# Antibody Fv design against a bacterial cupin

The target was a bacterial Cupin type-2 domain-containing protein.

Target sequence: MSDSNWKVFVVDALRSQLDGAPVEYQEFLKVLALSCGIYHLAAGSTDMQSPHDEDEVYHVLSGRARMRLGDEERDVTPGTLLYVGATTDHSFFEIEEDMTLLVFFTGTAG

Starting Fv, with heavy (HC) and light (LC) chains each numbered sequentially: VH: QVQLQESGPGLVKPSETLSLTCAVSGHSSVRLGIWGWIRQPPGRGLEWIGSINHKGETYTNPSLKSRATISVDTSKNQFSLKLNSVTAADTAVYYCARVKHFIHAFDYWGQGTLVTVSS VL: DIQLTQSPSFLSASVGDRVTIICRASQGVAKLLAWYQQKPGKAPKLLIYAASSLQSGVPSRFSGSGSGTEFTLTISSLQPEDFATYYCQQWVGFPLTFGQGTKVEIK

The predicted pose of the binder on its target:
Amino acid sequence: MSDSNWKVFVVDALRSQLDGAPVEYQEFLKVLALSCGIYHLAAGSTDMQSPHDEDEVYHVLSGRARMRLGDEERDVTPGTLLYVGATTDHSFFEIEEDMTLLVFFTGTAG
Amino acid sequence: QVQLQESGPGLVKPSETLSLTCAVSGHSSVRLGIWGWIRQPPGRGLEWIGSINHKGETYTNPSLKSRATISVDTSKNQFSLKLNSVTAADTAVYYCARVKHFIHAFDYWGQGTLVTVSS
Amino acid sequence: DIQLTQSPSFLSASVGDRVTIICRASQGVAKLLAWYQQKPGKAPKLLIYAASSLQSGVPSRFSGSGSGTEFTLTISSLQPEDFATYYCQQWVGFPLTFGQGTKVEIK
């Protein structure tokens, strides 16, 4: 941690650190109130998720897939922002092009 | 926070079924997360047995897939392991644990329960 | 299956020492690697997830690094309470697998 209350990240730098594995997650910021990561899902891969007690935001940087949001489904493409409230069933599926996303979670005590 | 507690018989005879239950508490529900079973033979390392998600879908170690059944009971806020046809090689401490989001690392563990397979 | 091999299997160190434990994977796991601490008679405790991310409540003297096939857990200044067995675990694919463990003893 720096001794300041701010940090700067460059998305292209974060993307360049990915190793090209079919599924990757790298957390680049974790503070009490939130965590931030970059998430990669190759085409045809499975996004194994379950409901959880954190709110989250996804920002789709590249790729094409569908997203389950409770009882509804949406197509997702680059530029899509998704808010998912705590306890909501969600997952990416039918991943047709390699997906790279930013993921932001609210912090939890444990 | 999340609390997990294993229960079940500590002694099982060879060829019989090992049956364990994990109770989930501490402001948590078995519908929130993915839940796993891990075992550790005395003085040895850790072996993942399997995991179950909120939809009841299971992922089981291929080495145990023919004998292991993992299930969830949402009404009791519990999940369970049955391991059929046990031998002395199944003697181990059995842990239940929670998987962290889509990160398949285990962030909360029960205390563990020793199951001895002996005649 | 992805095999994880830790080295050393056993080490002896003094309080205040810098301790380094290596985990090598039989195939690439990117950064999908976790580290656990287990004290005798206790359940494992998650220390590090995603190769370098520190689990909440874990002292800052613990750190992780690496990617692909080689990973390192470092304890910057060994404390008496760090006397334990340490395991790595990959989560890139099923079955989830653990390293064989590294036992850290004081002295």

Every structure and effect reported here came from computational prediction, not from measurement.

## CDR-H2, CDR-H1 and the light-chain loops

Round 1 made HC H54Q. The histidine lay against target Ser50 and Pro51 and hydrogen-bonded to Asp89. Predicted binding stayed put, so the starting design remained the reference, the best design so far and the base for the next edit. Glutamine kept those partners and added a hydrogen bond to Ser50, apparently doing much the same job.

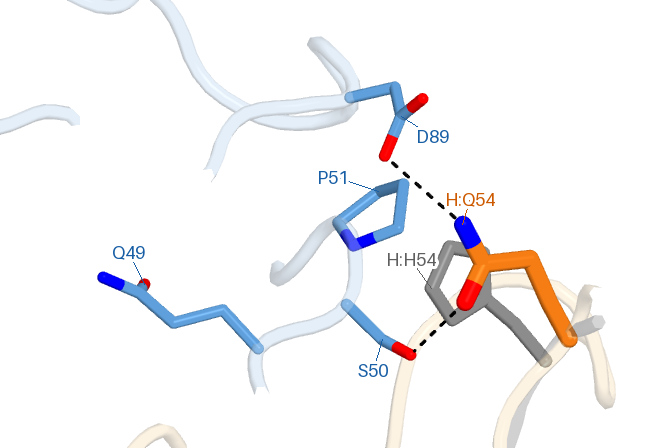
HC H54Q, with the old side chain gray, the new one orange, and target Gln49, Ser50, Pro51 and Asp89 blue. In every panel, a dashed line is a polar contact in that particular model; a bond that most other predictions lack is treated as absent in the text.

Round 2 combined HC G33I with LC A30K/W91L. HC Gly33 hydrogen-bonded through its backbone to target Ser50 and Pro51, LC Ala30 touched target Glu24, and LC Trp91 grazed target Tyr25. The computed verdict was a loss, and the edits were dropped. The variant could not be placed reliably on the target, so no contact or single edit could be blamed.

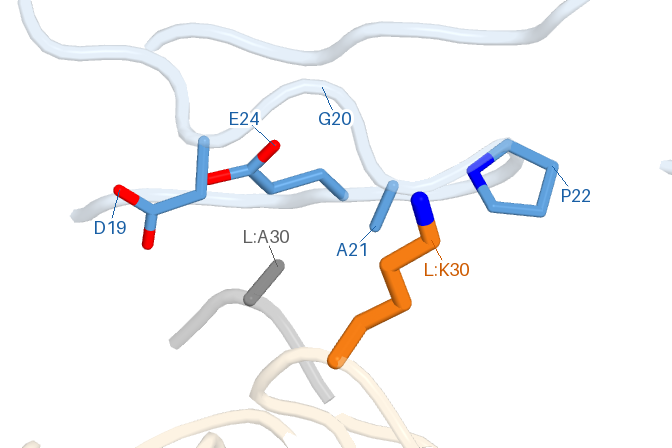
LC A30K near target Asp19, Ala21, Pro22 and Glu24.

Round 3 made HC R31Y, where the arginine only brushed target Pro51. The edit greatly strengthened predicted binding and entered the reference. Tyrosine rested against Pro51, and HC His54 gained contacts with target Ser50 and Asp89, though some packing on Tyr25, Met48 and Glu27 was lost. Aromatic rings pair well with proline, which may explain the gain.

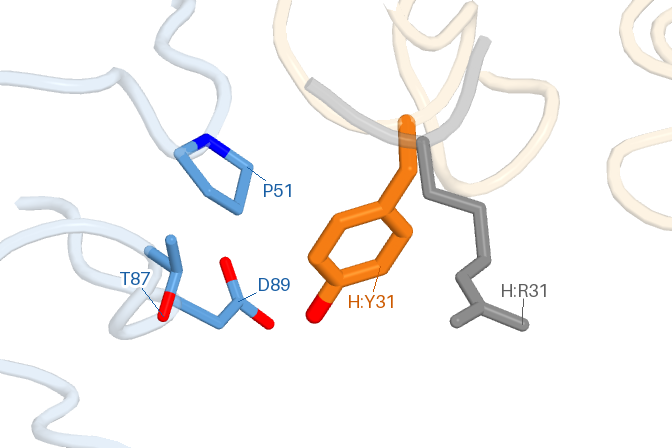
HC R31Y near target Pro51, Thr87 and Asp89.

Round 4 made LC L32N. The leucine by then made only glancing contact with target Ala21, Val23 and Glu24. Judged against the reference, the variant's modelled hold was firmer, and the edit was kept. Asparagine hydrogen-bonded to the target's Val23 backbone, while LC Ala30 reached target Ala21 and LC Lys31 bonded to the target's Gln17 backbone. A small amide probably suited this available backbone better than a hydrocarbon did.

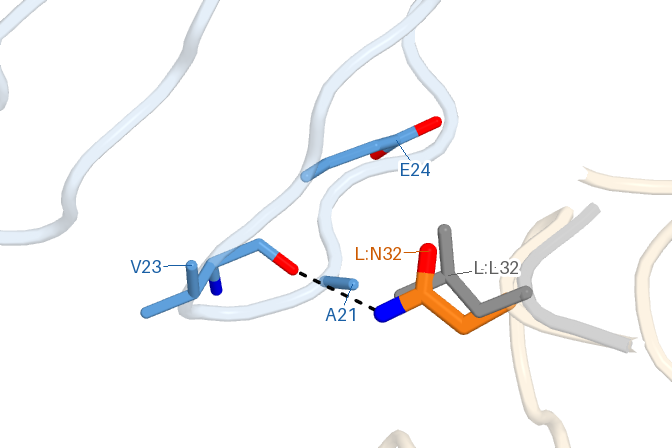
LC L32N near target Ala21, Val23 and Glu24.

## CDR-H3 and the target's Ser50 loop

Round 5 made HC H101R, replacing a histidine that touched and hydrogen-bonded to target His52. Predicted binding improved relative to the reference, and the edit was carried forward. Arginine preserved the His52 contacts and formed salt bridges with target Glu54 and Glu56. Its reach and positive charge likely matched this acidic patch.

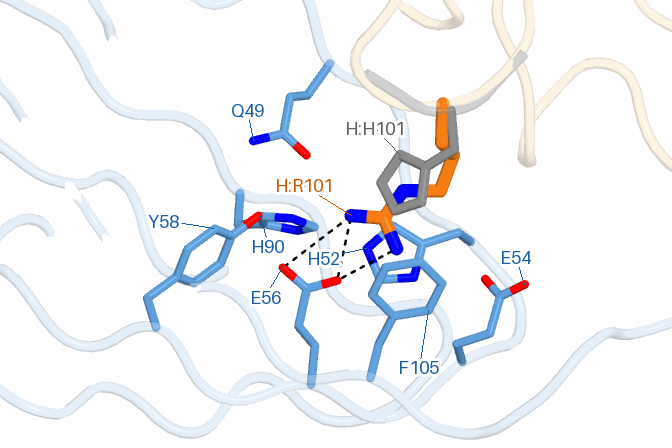
HC H101R near target His52, Glu54 and Glu56.

Round 6 made HC H54K. The histidine sat against target Ser50, Pro51 and Asp89, hydrogen-bonding to the serine and the aspartate. Predicted binding went down sharply, and histidine stayed. Lysine formed a salt bridge with Asp89 and still touched Pro51, but let go of Ser50. Since the tolerated glutamine had kept Ser50, that contact seemed worth more than an added charge pair.

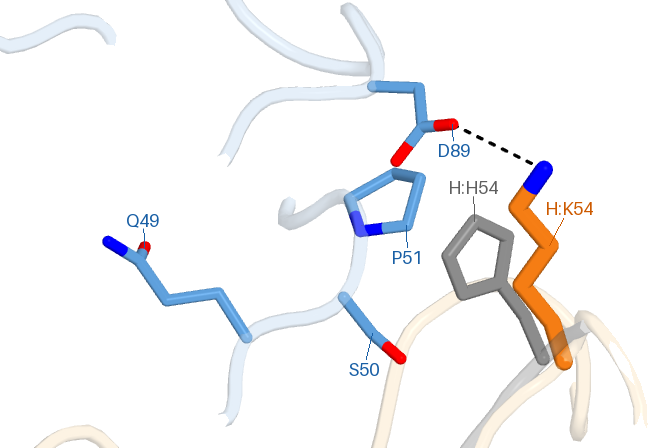
HC H54K near target Ser50, Pro51 and Asp89.

Round 7 made HC F102V. The phenylalanine was nestled among target Tyr25, Tyr39, Val103 and Phe105. The computed verdict was a large loss, and the reference stood. Valine reached Tyr25 and Tyr39 but not Val103 or Phe105, and neighbouring HC Arg101 lost its hydrogen bond to target His52 and its salt bridge to Glu56. The smaller side chain probably left the pocket underfilled.

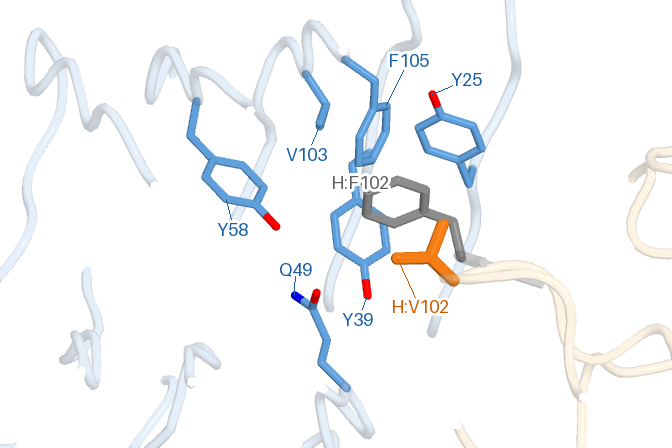
HC F102V among target Tyr25, Tyr39, Val103 and Phe105.

Round 8 combined HC H54N/R101W with LC S56R. HC His54 engaged target Ser50, Pro51 and Asp89; HC Arg101 held target His52, Glu54 and Glu56; and LC Ser56 hydrogen-bonded to target Lys30. Together the edits weakened predicted binding and were discarded. Asparagine gave up Asp89, and tryptophan traded the salt bridges and His52 for a Glu54 hydrogen bond and contact with target Phe105. LC Arg56 touched target Lys30 and Gly107 and bonded to the Val31 backbone. The missing salt bridges were a plausible cause, but no edit was tested alone.

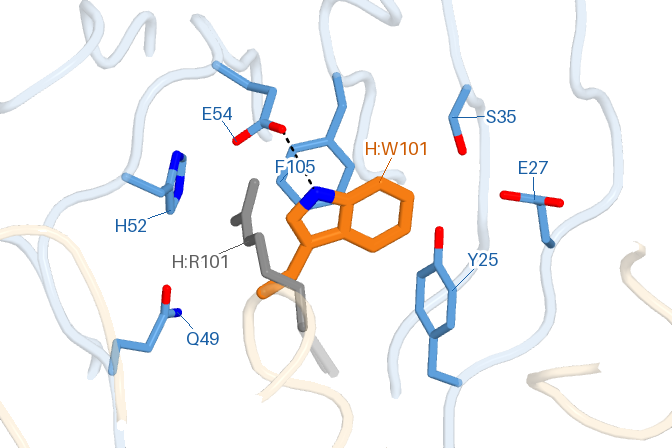
HC R101W near target His52, Glu54 and Phe105.

## Around target Met48 and Glu27

Round 9 made HC E57K, at a glutamate that skimmed target Met48. The modelled hold was neither firmer nor looser than that of the reference, which was retained. Lysine found no lasting partner, although HC His104 regained contact with Met48. The position was probably too peripheral for its charge to matter.

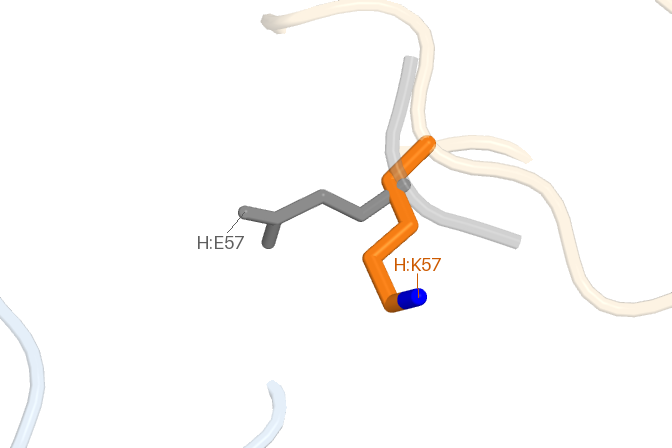
HC E57K, with no target residue near enough to be drawn.

Round 10 made LC Y49L, in the framework. The tyrosine leaned on target Glu27 and hydrogen-bonded to it. Predicted binding weakened relative to the reference, and the edit was set aside. Leucine made no persistent contact with the target, presumably because it lacked the reach and polarity to engage Glu27.

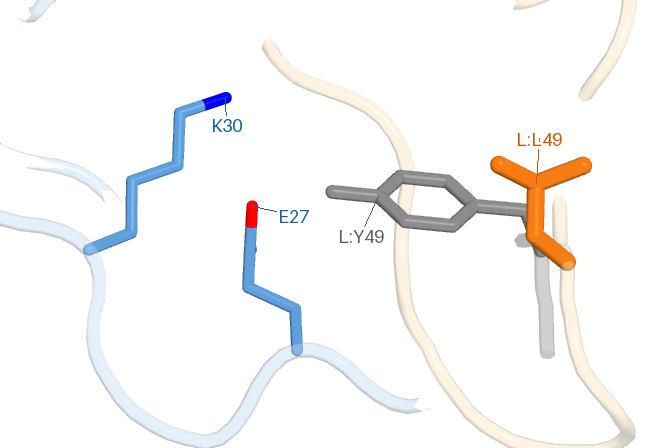
LC Y49L near target Glu27 and Lys30.

Round 11 combined HC N53M with LC Y49H/S53N. HC Asn53 touched target Met48, while LC Tyr49 bonded to target Glu27 and LC Ser53 grazed it. Predicted binding went up, and all three edits joined the reference. Methionine lay across target Met48 and Gln49, and HC His104 again met Met48. LC His49 lost the hydrogen bond but, unlike leucine, stayed against Glu27, whose backbone now bonded to LC Asn53. Fuller packing around Met48 may have helped, but this round could not apportion the credit.

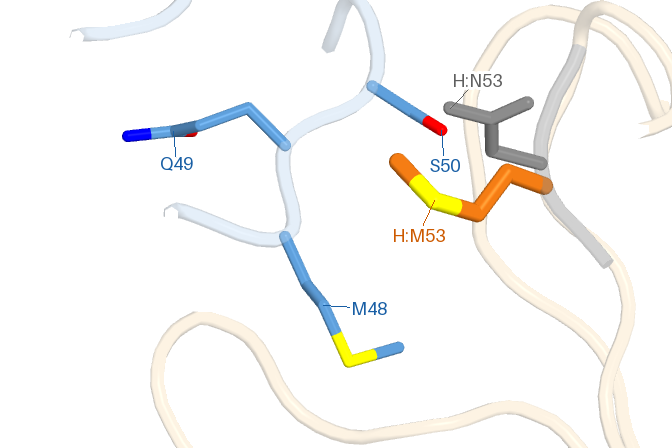
HC N53M near target Met48, Gln49 and Ser50.

## The aromatic pocket, the acidic patch and CDR-L2

Round 12 made HC G33P/K55R/F102H. The glycine's backbone bonded to target Ser50, the lysine paired with target Asp89, and the phenylalanine filled its pocket, now also touching target Tyr58. The computed verdict was a large loss, and nothing was kept. Proline, which has no backbone NH, lost the Ser50 bond. Arginine kept Asp89 but came against the like-charged target Arg68. Histidine gained hydrogen bonds to target Met48, Gln49 and Tyr58 but lost Val103. Any of these changes could have contributed.

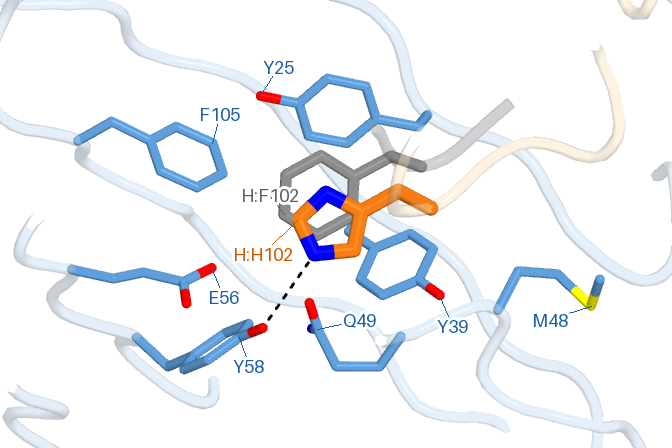
HC F102H among target Tyr25, Tyr39, Met48, Gln49, Tyr58 and Phe105.

Round 13 made HC F102Y, altering the ring that touched target Tyr25, Tyr39, Tyr58, Val103 and Phe105. The edit left predicted binding as it was, and phenylalanine stayed. Tyrosine preserved that packing and hydrogen-bonded to target Glu56 and Tyr58. The new bonds may only have repaid the cost of burying a hydroxyl.

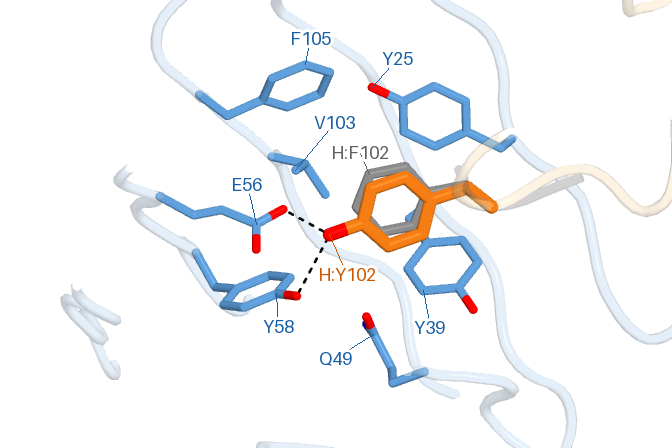
HC F102Y among target Tyr25, Tyr39, Glu56, Tyr58, Val103 and Phe105.

Round 14 made HC R101G, at the arginine that engaged target His52, Glu54 and Glu56. Against the reference, the modelled hold was far looser, and the edit was rejected. Glycine kept none of those contacts, supporting the inference that the charged side chain was an anchor, though added loop flexibility may also have hurt.

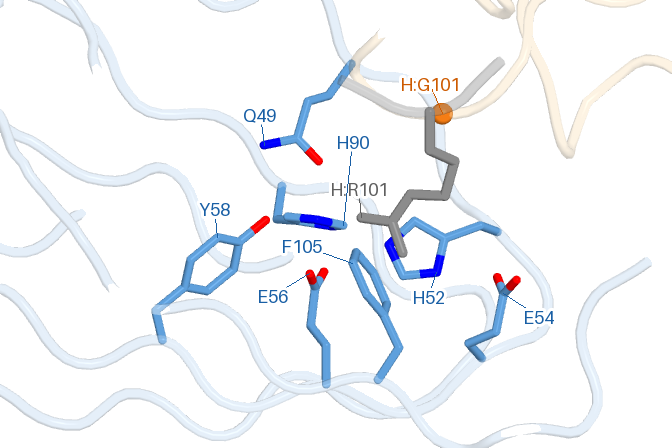
HC R101G near target His52, Glu54 and Glu56.

Round 15 made LC N53S, reverting the asparagine that bonded to the target's Glu27 backbone. Predicted binding was essentially unchanged, and the reference kept asparagine. Serine only brushed target Gln26 and Glu27. The backbone bond therefore appeared dispensable, pointing to HC N53M, LC Y49H or both as the source of the gain in round 11.

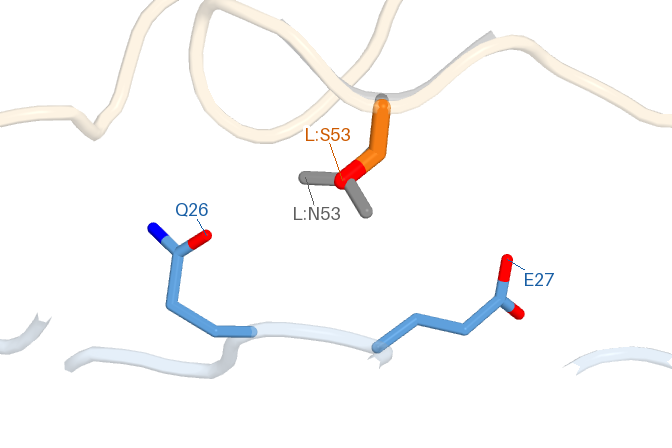
LC N53S near target Gln26 and Glu27.

## The whole interface

The best design carried HC R31Y/N53M/H101R and LC L32N/Y49H/S53N. It was predicted to bind far better than the start, with a confidently modelled interface.

Final sequence: VH: QVQLQESGPGLVKPSETLSLTCAVSGHSSVYLGIWGWIRQPPGRGLEWIGSIMHKGETYTNPSLKSRATISVDTSKNQFSLKLNSVTAADTAVYYCARVKRFIHAFDYWGQGTLVTVSS VL: DIQLTQSPSFLSASVGDRVTIICRASQGVAKNLAWYQQKPGKAPKLLIHAASNLQSGVPSRFSGSGSGTEFTLTISSLQPEDFATYYCQQWVGFPLTFGQGTKVEIK

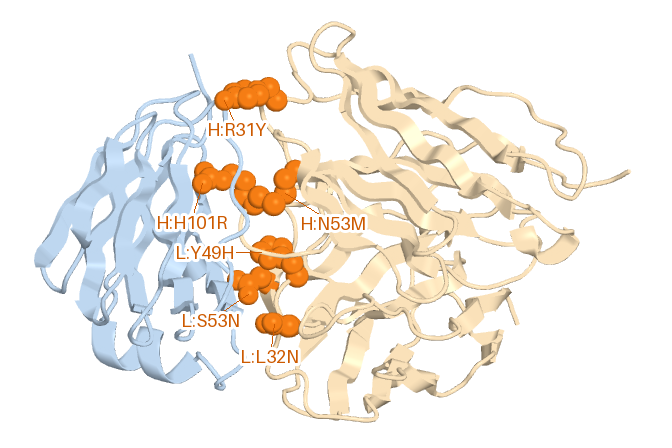
The final complex, with the target pale blue, the binder pale orange and side chains that differ from the start as orange spheres.

The predictions favored a CDR-H3 with arginine at HC 101, facing target Glu54 and Glu56, and phenylalanine or tyrosine at HC 102, filling the aromatic pocket. Along target Ser50 and Pro51, they favored tyrosine at HC 31 and, at HC 54, a histidine or glutamine linking Ser50 to Asp89. The light chain did best with asparagine at LC 32, bonding to target backbone, and a polar ring at LC 49 against target Glu27. Methionine at HC 53 and glycine at HC 33 had support only from combined edits.

The predictions argued against small side chains at HC 101 or 102, lysine at HC 54 and leucine at LC 49. An added hydrogen bond or salt bridge did not guarantee a computed gain, particularly when it came at the expense of existing contacts.